# Shaping a nanobody against a helical site on a DUF86 protein

A single arginine stands out among the small, hydrophobic and polar side chains of a mostly helical site on the DUF86 domain-containing protein from Alicyclobacillaceae. The binder is a nanobody (VHH), and both chains are numbered sequentially.

Target: MFITDQHRTQIRRFLEVMEGQSQILCTIKEHTPDEFQTQPVLQAAAERALHIALECLTDIGNIIIDALVMRDAASYEDIFLILTEEGVFEKEFAEHFVKAVRFRKTLVHDYLDLTHEHVFRVVQEHAEDFATVKTSIAKYVQLT

Starting nanobody: EVQLVESGGGLVQAGGSLRLSCVASGITLEHGILAWYRQPPGNERDWVATILGGLTDYADSVKGRFTVSRDNAKNTLYLQMNSLEPEDTATYYCWDLKANIWGQGTLVTVSS

Predicted complex (target, then binder):
Amino acid sequence: MFITDQHRTQIRRFLEVMEGQSQILCTIKEHTPDEFQTQPVLQAAAERALHIALECLTDIGNIIIDALVMRDAASYEDIFLILTEEGVFEKEFAEHFVKAVRFRKTLVHDYLDLTHEHVFRVVQEHAEDFATVKTSIAKYVQLT
Amino acid sequence: EVQLVESGGGLVQAGGSLRLSCVASGITLEHGILAWYRQPPGNERDWVATILGGLTDYADSVKGRFTVSRDNAKNTLYLQMNSLEPEDTATYYCWDLKANIWGQGTLVTVSS
């Protein structure tokens, strides 16, 4: 039960996608709230980038959990919690970033309640955090 | 390395048309979030248009007169500008959102 080179190849591909979404989110973060509220393409770009980045985390988490035969995840959030228990993420970072992980439910399942203000707030608070997620995962699986 | 090179600017009479091009290298534009901005003389850059896949957005001042489009085979972004007015005089820039890079700009002058 170990991380293979094939697992690392798959994880690298997801991390590259996540990095691309992080760049998009960081650029959107540079806009004012008024600029974001008046540009529907920016709103769509932010929602798409957040969704893809969070899905990459889920897919990477499942690869690691299956390869190391960890406990079964009960939810998307639980995948992140399992990785934190394993020591992939520093505890203070994880307590902060879990808010972004929880936002996935709103983005995917409660989208009728989703507001552009909430999306932009998540971008403002978490856009740069995906770089930390990438670095932490890469270190844990020995991609660095 | 992403590079963006604008062209197609020039002098045009009011009511005329002009098509700007932005050729990209180091990135494939097909899946990019791309925009046109313009900087009127002595002013800050203003947003003009954005394209993401099949979605387009326009500033109110250019809606109905300008069309942003993309030719994936040529890796080129276009701005078709119709019914030009003197207020459209500016240096026009293309911008890639992901890399947050700008081209060098192309000057459009609209005379009466």

All structures and outcomes here come from computational prediction, with no measurement of binding behind them.

At the start, the nanobody's Ile33 in CDR1 lies against target Ile24, and framework Trp47 meets target Gln39. In CDR2, Thr50, Leu52 and Asp57 gather around target Val41. In CDR3, Trp95, Leu97, Lys98 and Asn100 cover the target helix from Gly20 to Glu30. Every change is made to the nanobody, and each variant is built on and compared with the best design so far, called the template.

## Ile33→His + Leu55→Met + Asp57→Asn

This variant scores far below the template and has no reliable placement. Ile33 gives up a hydrocarbon contact with target Ile24 for a polar ring, while Leu55 only grazes the target. Asp57, which hydrogen-bonds to the backbone of target Val41, loses its charge. The three effects cannot be separated.

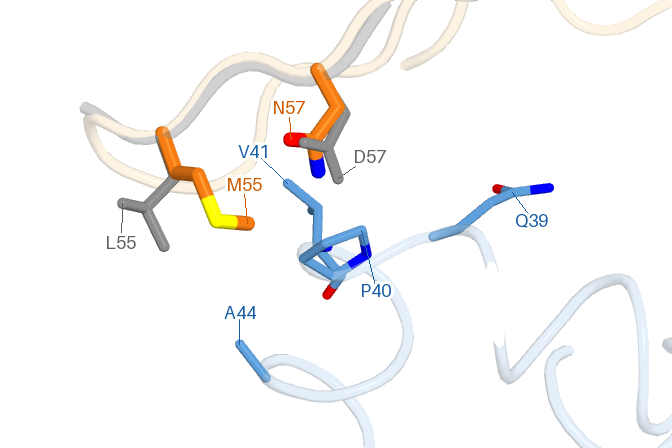
Asp57→Asn and Leu55→Met, laid onto the earlier pose near target Gln39, Pro40, Val41 and Ala44, with old side chains gray, new ones orange and target residues blue. Throughout, dashed lines are the polar contacts of just the one model drawn; the text counts only contacts that most of the models share.

## Ile33→Lys + Leu55→Arg + Asp57→Ser + Leu97→Gly

The four changes leave the variant far below the template, without a trustworthy pose. Two positive charges replace aliphatic groups, and glycine removes the Leu97 side chain that covers target Ile24, Thr27 and Ile28. Lost hydrophobic packing is a plausible cause.

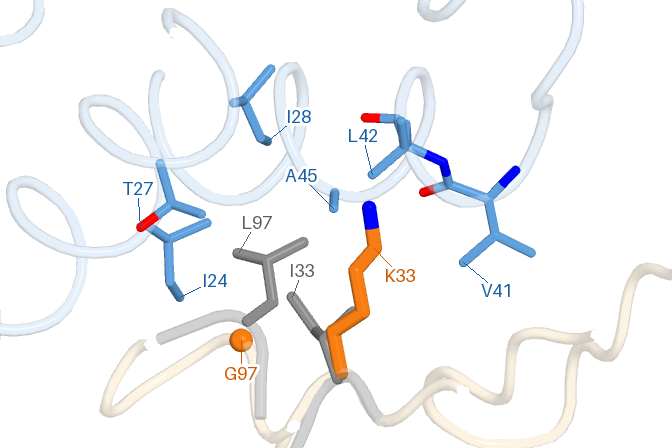
Leu97→Gly and Ile33→Lys, laid onto the earlier pose beside target Ile24, Thr27, Ile28, Val41, Leu42 and Ala45.

## His31→Asn + Gly53→Asp + Gly54→Ser + Ala99→Phe

This combination scores above the template and replaces it. None of the four original residues holds a steady target contact. Asp53 now forms a salt bridge with target Arg48, and the unchanged Ile33 extends its packing to target Ala45. Asn31 and Phe99 merely brush target Arg48 and Gln23, respectively, and Ser54 has no lasting contact. The charge pair is the likeliest contributor, although it is not isolated here.

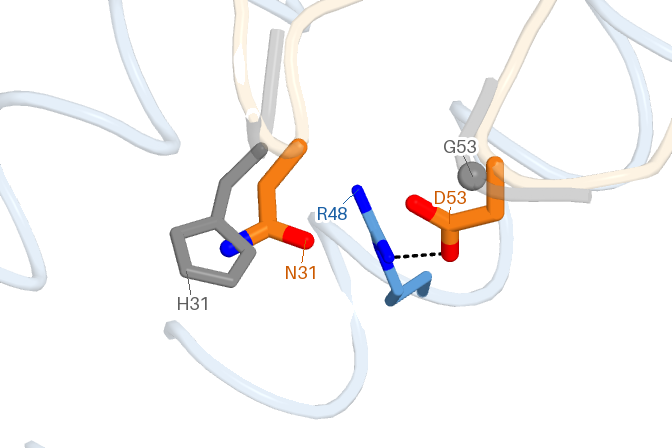
Gly53→Asp and His31→Asn beside target Arg48.

## Asp53→Tyr

Tyrosine scores far below the aspartate of the template. It still hydrogen-bonds to target Arg48, but the salt bridge is gone. A bulky, neutral partner appears to be a poor substitute for a compact carboxylate facing the positive guanidinium group.

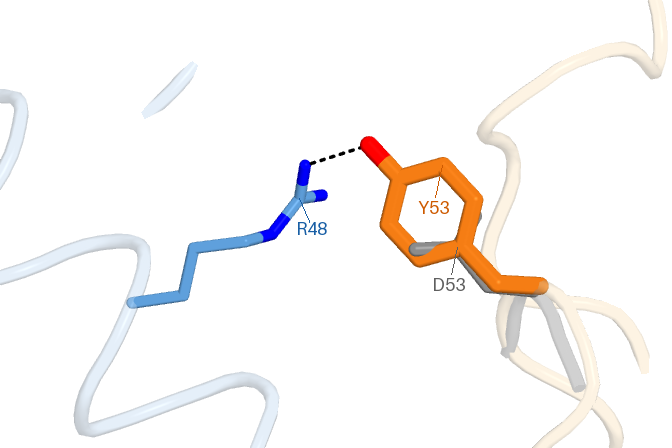
Asp53→Tyr next to target Arg48.

## Asp57→Ser + Leu97→Phe + Lys98→Met + Asn100→Gln

Far below the template, this variant finds no dependable pose. Three changes fall in CDR3, where Leu97, Lys98 and Asn100 lie along target Gly20, Ile24, Thr27 and Ile28. Phenylalanine preserves the hydrophobicity of position 97, but its rigid ring may fit the helix poorly. The accompanying changes leave that uncertain.

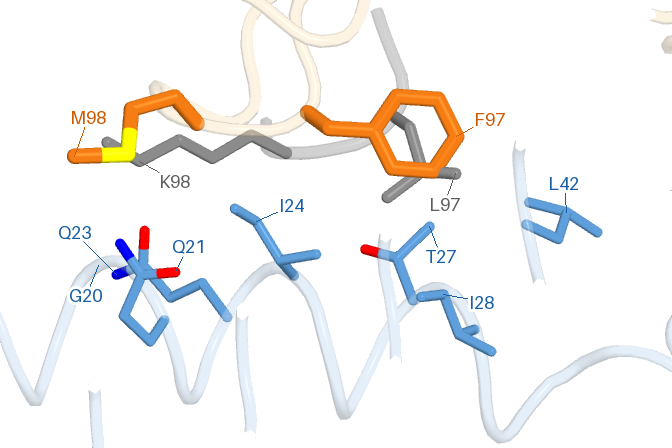
Leu97→Phe and Lys98→Met with target Gly20, Gln21, Gln23, Ile24, Thr27, Ile28 and Leu42.

## Leu52→Ile + Leu55→Ile + Thr56→Ser + Phe99→Lys

The variant scores about level with the template, which is retained. Position 52 shifts from target Val41, Ala44 and Ala45 to Arg48. Positions 55 and 56 lose their faint contacts, and Lys99 skims target Gln23 as phenylalanine does. Asp57 lets go of target Pro40 and Val41, while framework Tyr37 and Trp47 gain contacts with target Gln39 and Pro40, respectively. Gains and losses may roughly cancel.

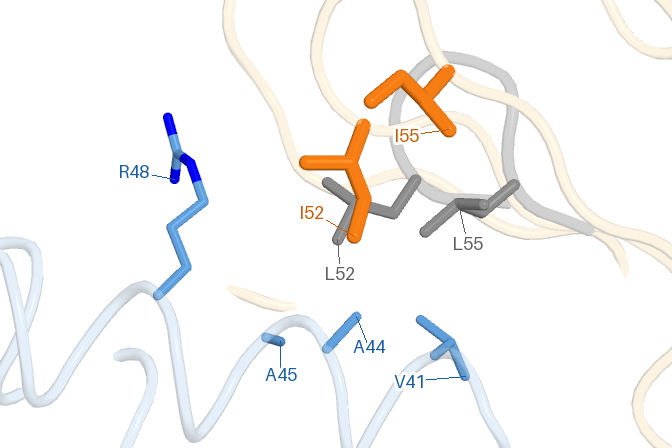
Leu52→Ile and Leu55→Ile near target Val41, Ala44, Ala45 and Arg48.

## Ile33→Lys

On its own, this change drops the design far below the template and leaves its placement uncertain. Ile33 sits against target Ile24 and Ala45, whose side chains cannot compensate a charge. Lysine probably pays to shed water there while also losing isoleucine's branched fit.

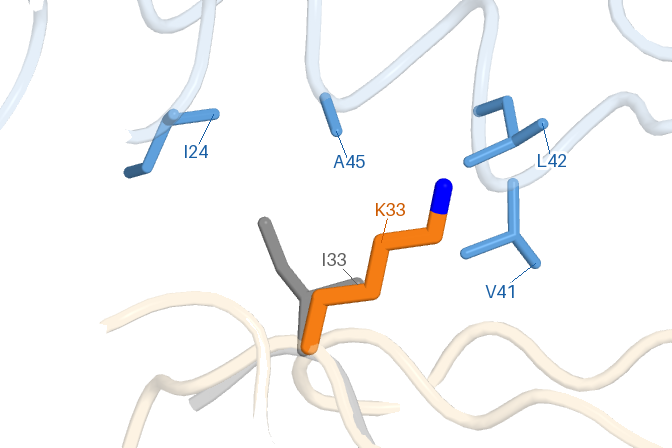
Ile33→Lys, laid onto the earlier pose among target Ile24, Val41, Leu42 and Ala45.

## Asn31→His + Asp57→Ser + Leu97→Phe + Lys98→Met

The result scores far below the template, with no settled pose. The nanobody's Asn31 has only a marginal contact with target Arg48 to lose. The other three changes recur from an earlier variant, this time with Asn100 intact, so keeping that asparagine is not enough to preserve the predicted interface.

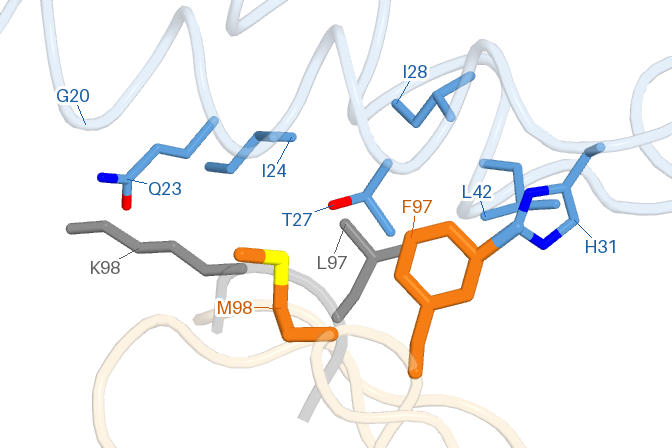
Leu97→Phe and Lys98→Met with target Gly20, Gln23, Ile24, Thr27, Ile28, His31 and Leu42.

## Leu97→Thr

Threonine alone puts the variant far below the template, and no convincing pose remains. Leu97 rests on target Ile24, Thr27 and Ile28, and its backbone hydrogen-bonds to Thr27. Threonine has the same backbone groups, so the loss probably comes from its shorter, more polar side chain.

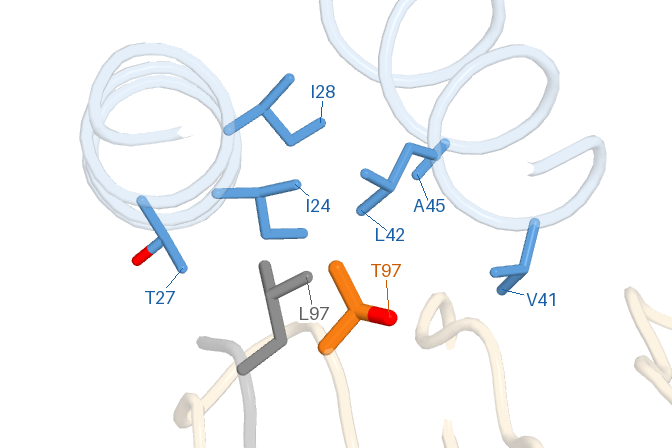
Leu97→Thr near target Ile24, Thr27, Ile28, Val41, Leu42 and Ala45.

## Asp57→Thr + Leu97→Asn + Lys98→Gln

These changes score far below the template, and the nanobody adopts a different pose. Thr57 now meets target Asp78 and Leu81, hydrogen-bonding to the former. Asn97 bonds to the backbone of target Glu85, and Gln98 grazes target Lys91. The new polar contacts apparently do not make up for the original packing around target Ile24 and Val41.

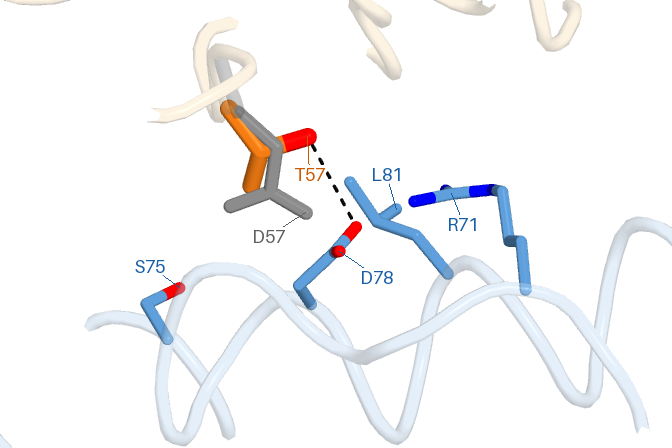
Asp57→Thr, with the old binder laid onto the new pose near target Arg71, Ser75, Asp78 and Leu81.

## Ile33→Val + Thr56→Val + Asp57→Tyr + Leu97→Pro

This set lands far below the template and yields no reliable pose. Valine shortens one side chain facing target Ile24. Proline reshapes another and constrains the backbone that bonds to target Thr27. With both positions disturbed, little can be inferred about Val56 or Tyr57 beside target Val41.

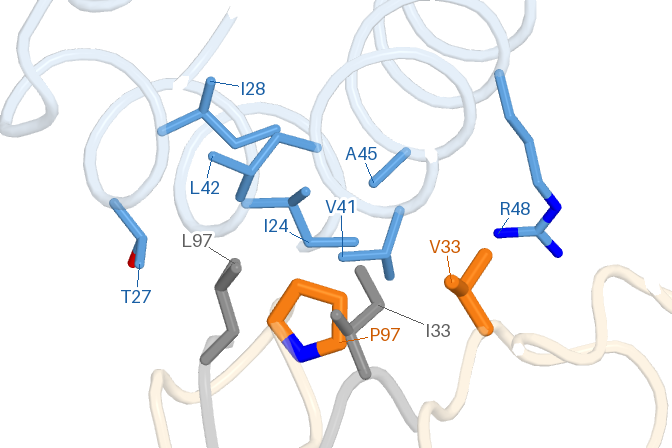
Leu97→Pro and Ile33→Val with target Ile24, Thr27, Ile28, Val41, Leu42, Ala45 and Arg48.

## Thr50→Ser

Serine scores above threonine, and the variant becomes the template. Position 50 still contacts target Val41, but Leu55 now packs against that valine in place of Leu52. Removing a methyl group may let CDR2 settle more comfortably, though the contacts alone do not establish why.

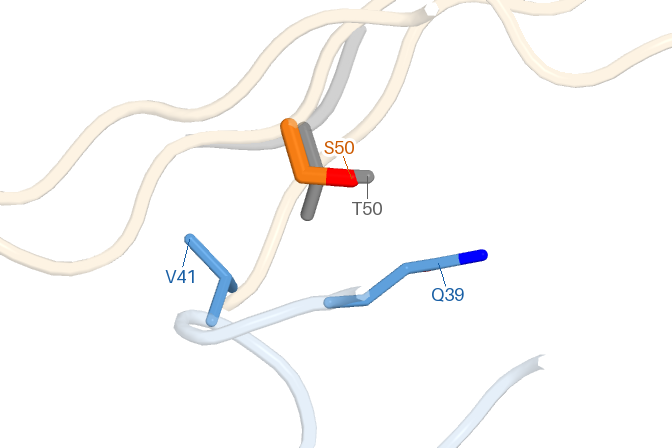
Thr50→Ser beside target Gln39 and Val41.

## Asp57→Ser

The change scores about even with the template and is not adopted. Asp57 lies against target Pro40 and Val41, whereas serine reaches only Pro40. The negative charge seems dispensable in this setting, which suggests that Ser57 is not the main problem in the earlier combinations containing it.

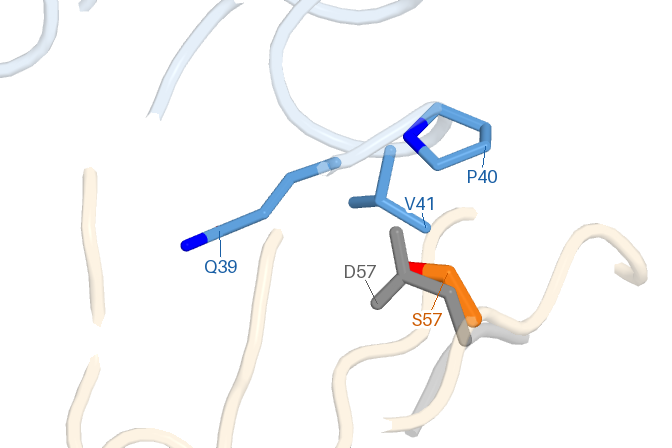
Asp57→Ser near target Gln39, Pro40 and Val41.

## Ser50→Thr + Thr56→Ile + Asp57→Ser + Phe99→Arg

Together these score far below the template. Ser57 hydrogen-bonds to the backbone of target Val41, and positions 50 and 56 touch that valine much as before. Arg99 loses the light contact with target Gln23, and Ile33 leaves target Ala45. Restoring Thr50 undoes a favorable change, but these modest shifts do not clearly explain so large a fall.

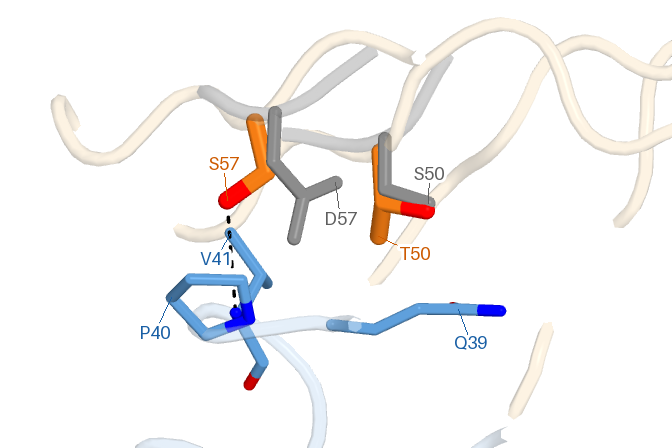
Asp57→Ser and Ser50→Thr near target Gln39, Pro40 and Val41.

## Asp57→Ser + Lys98→Met + Phe99→Ala

Here the variant comes in far below the template. Ser57 contacts target Val41 and bonds to its backbone, but CDR3 loosens. Met98 keeps target Ile24 and loses Gly20, Ala99 no longer reaches target Gln23, and both the Leu97 backbone bond and the Asn100 packing with target Thr27 disappear. Since Ser57 alone is neutral, the CDR3 changes are the likelier cause.

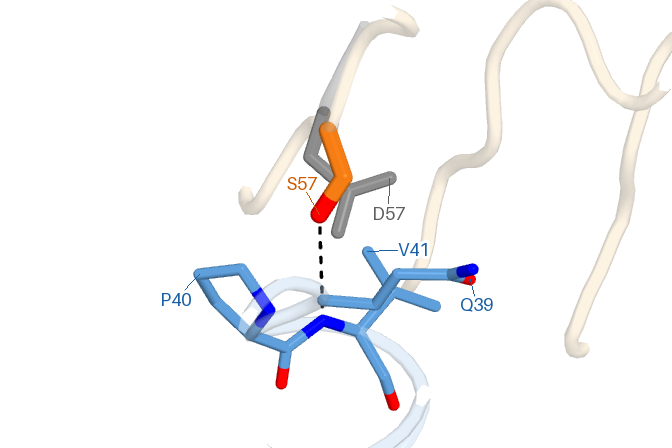
Asp57→Ser beside target Gln39, Pro40 and Val41.

## Leu52→Gly

Glycine scores below the template. Leu52 covers target Ala44 and Ala45, while Gly52 only brushes target Val41. Ile33 also loses target Ile24, and the salt bridge between Asp53 and target Arg48 breaks. An aliphatic side chain here probably helps position its neighbors as well as making contacts of its own.

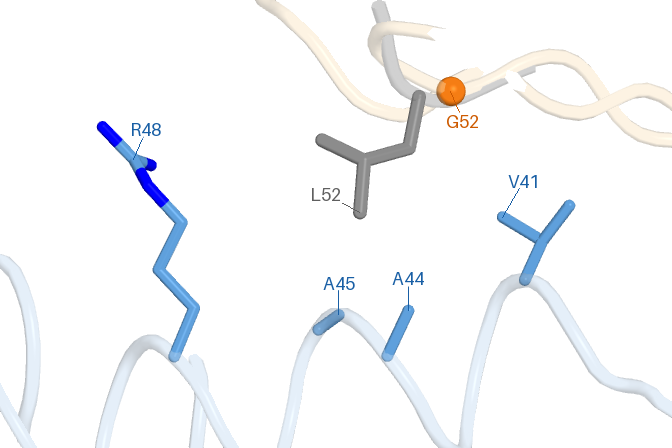
Leu52→Gly with target Val41, Ala44, Ala45 and Arg48.

## Ser50→Gly + Ile51→His + Asp57→Trp

This variant scores above the template and takes its place. Trp57 spreads across target Pro40, Val41 and Ala44, a nonpolar surface suited to a broad indole ring. Gly50 and His51 touch target Val41 only lightly, and Leu55 stops packing against it. Framework Tyr37 gains packing and a hydrogen bond with target Gln39, and Trp47 reaches target Pro40. Glycine may make room for the rearrangement, but no single change can be credited.

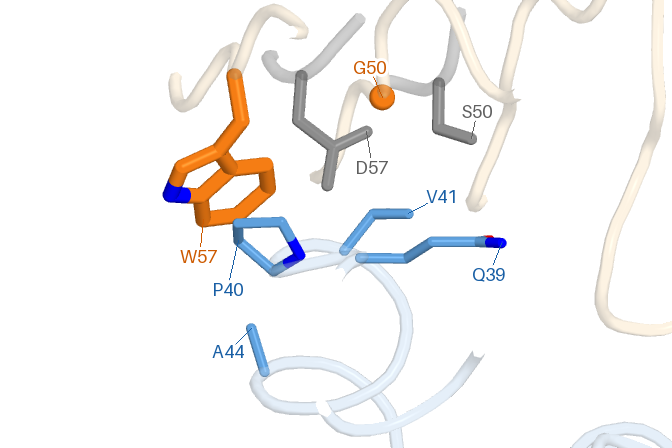
Asp57→Trp and Ser50→Gly near target Gln39, Pro40, Val41 and Ala44.

## The resulting design

The last variant is the best overall, scoring far above the starting nanobody with a confidently predicted interface. It carries His31→Asn + Thr50→Gly + Ile51→His + Gly53→Asp + Gly54→Ser + Asp57→Trp + Ala99→Phe.

Final nanobody: EVQLVESGGGLVQAGGSLRLSCVASGITLENGILAWYRQPPGNERDWVAGHLDSLTWYADSVKGRFTVSRDNAKNTLYLQMNSLEPEDTATYYCWDLKFNIWGQGTLVTVSS

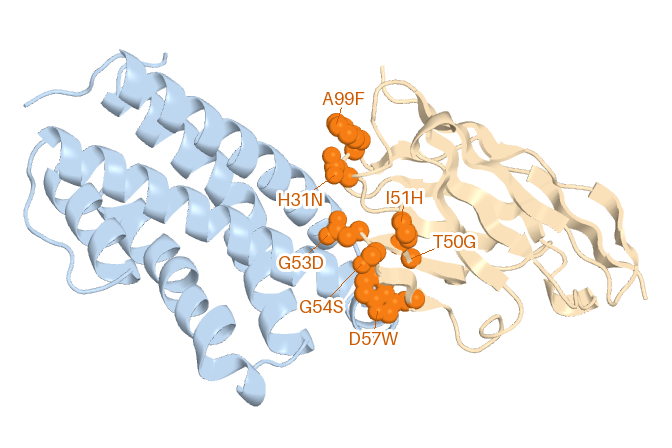
The final complex, with the target pale blue, the nanobody pale orange and side chains that differ from the start as orange spheres.

## What the target asks of a binder

The predictions favor a hydrophobic center, with binder Ile33 against target Ile24 and Ala45, and binder Leu97 against target Ile24, Thr27 and Ile28. Every variant that alters either position scores far below its template, although only Lys33 and Thr97 are tested alone. Binder Trp95, Lys98 and Asn100 complete the contact along that helix, with Asn100 hydrogen-bonded to target Glu30.

In CDR2, the predictions favor aspartate at 53 opposite target Arg48, an aliphatic residue at 52 and a small one at 50. Position 57 needs no charge, and in the company of Gly50 and His51 it accommodates tryptophan over target Pro40, Val41 and Ala44. Framework Tyr37 and Trp47 engage target Gln39 alongside it.

The modelled outcomes argue against a positive charge at binder position 33, a short polar residue at 97, glycine at 52, and trading the salt bridge at 53 for a tyrosine hydrogen bond.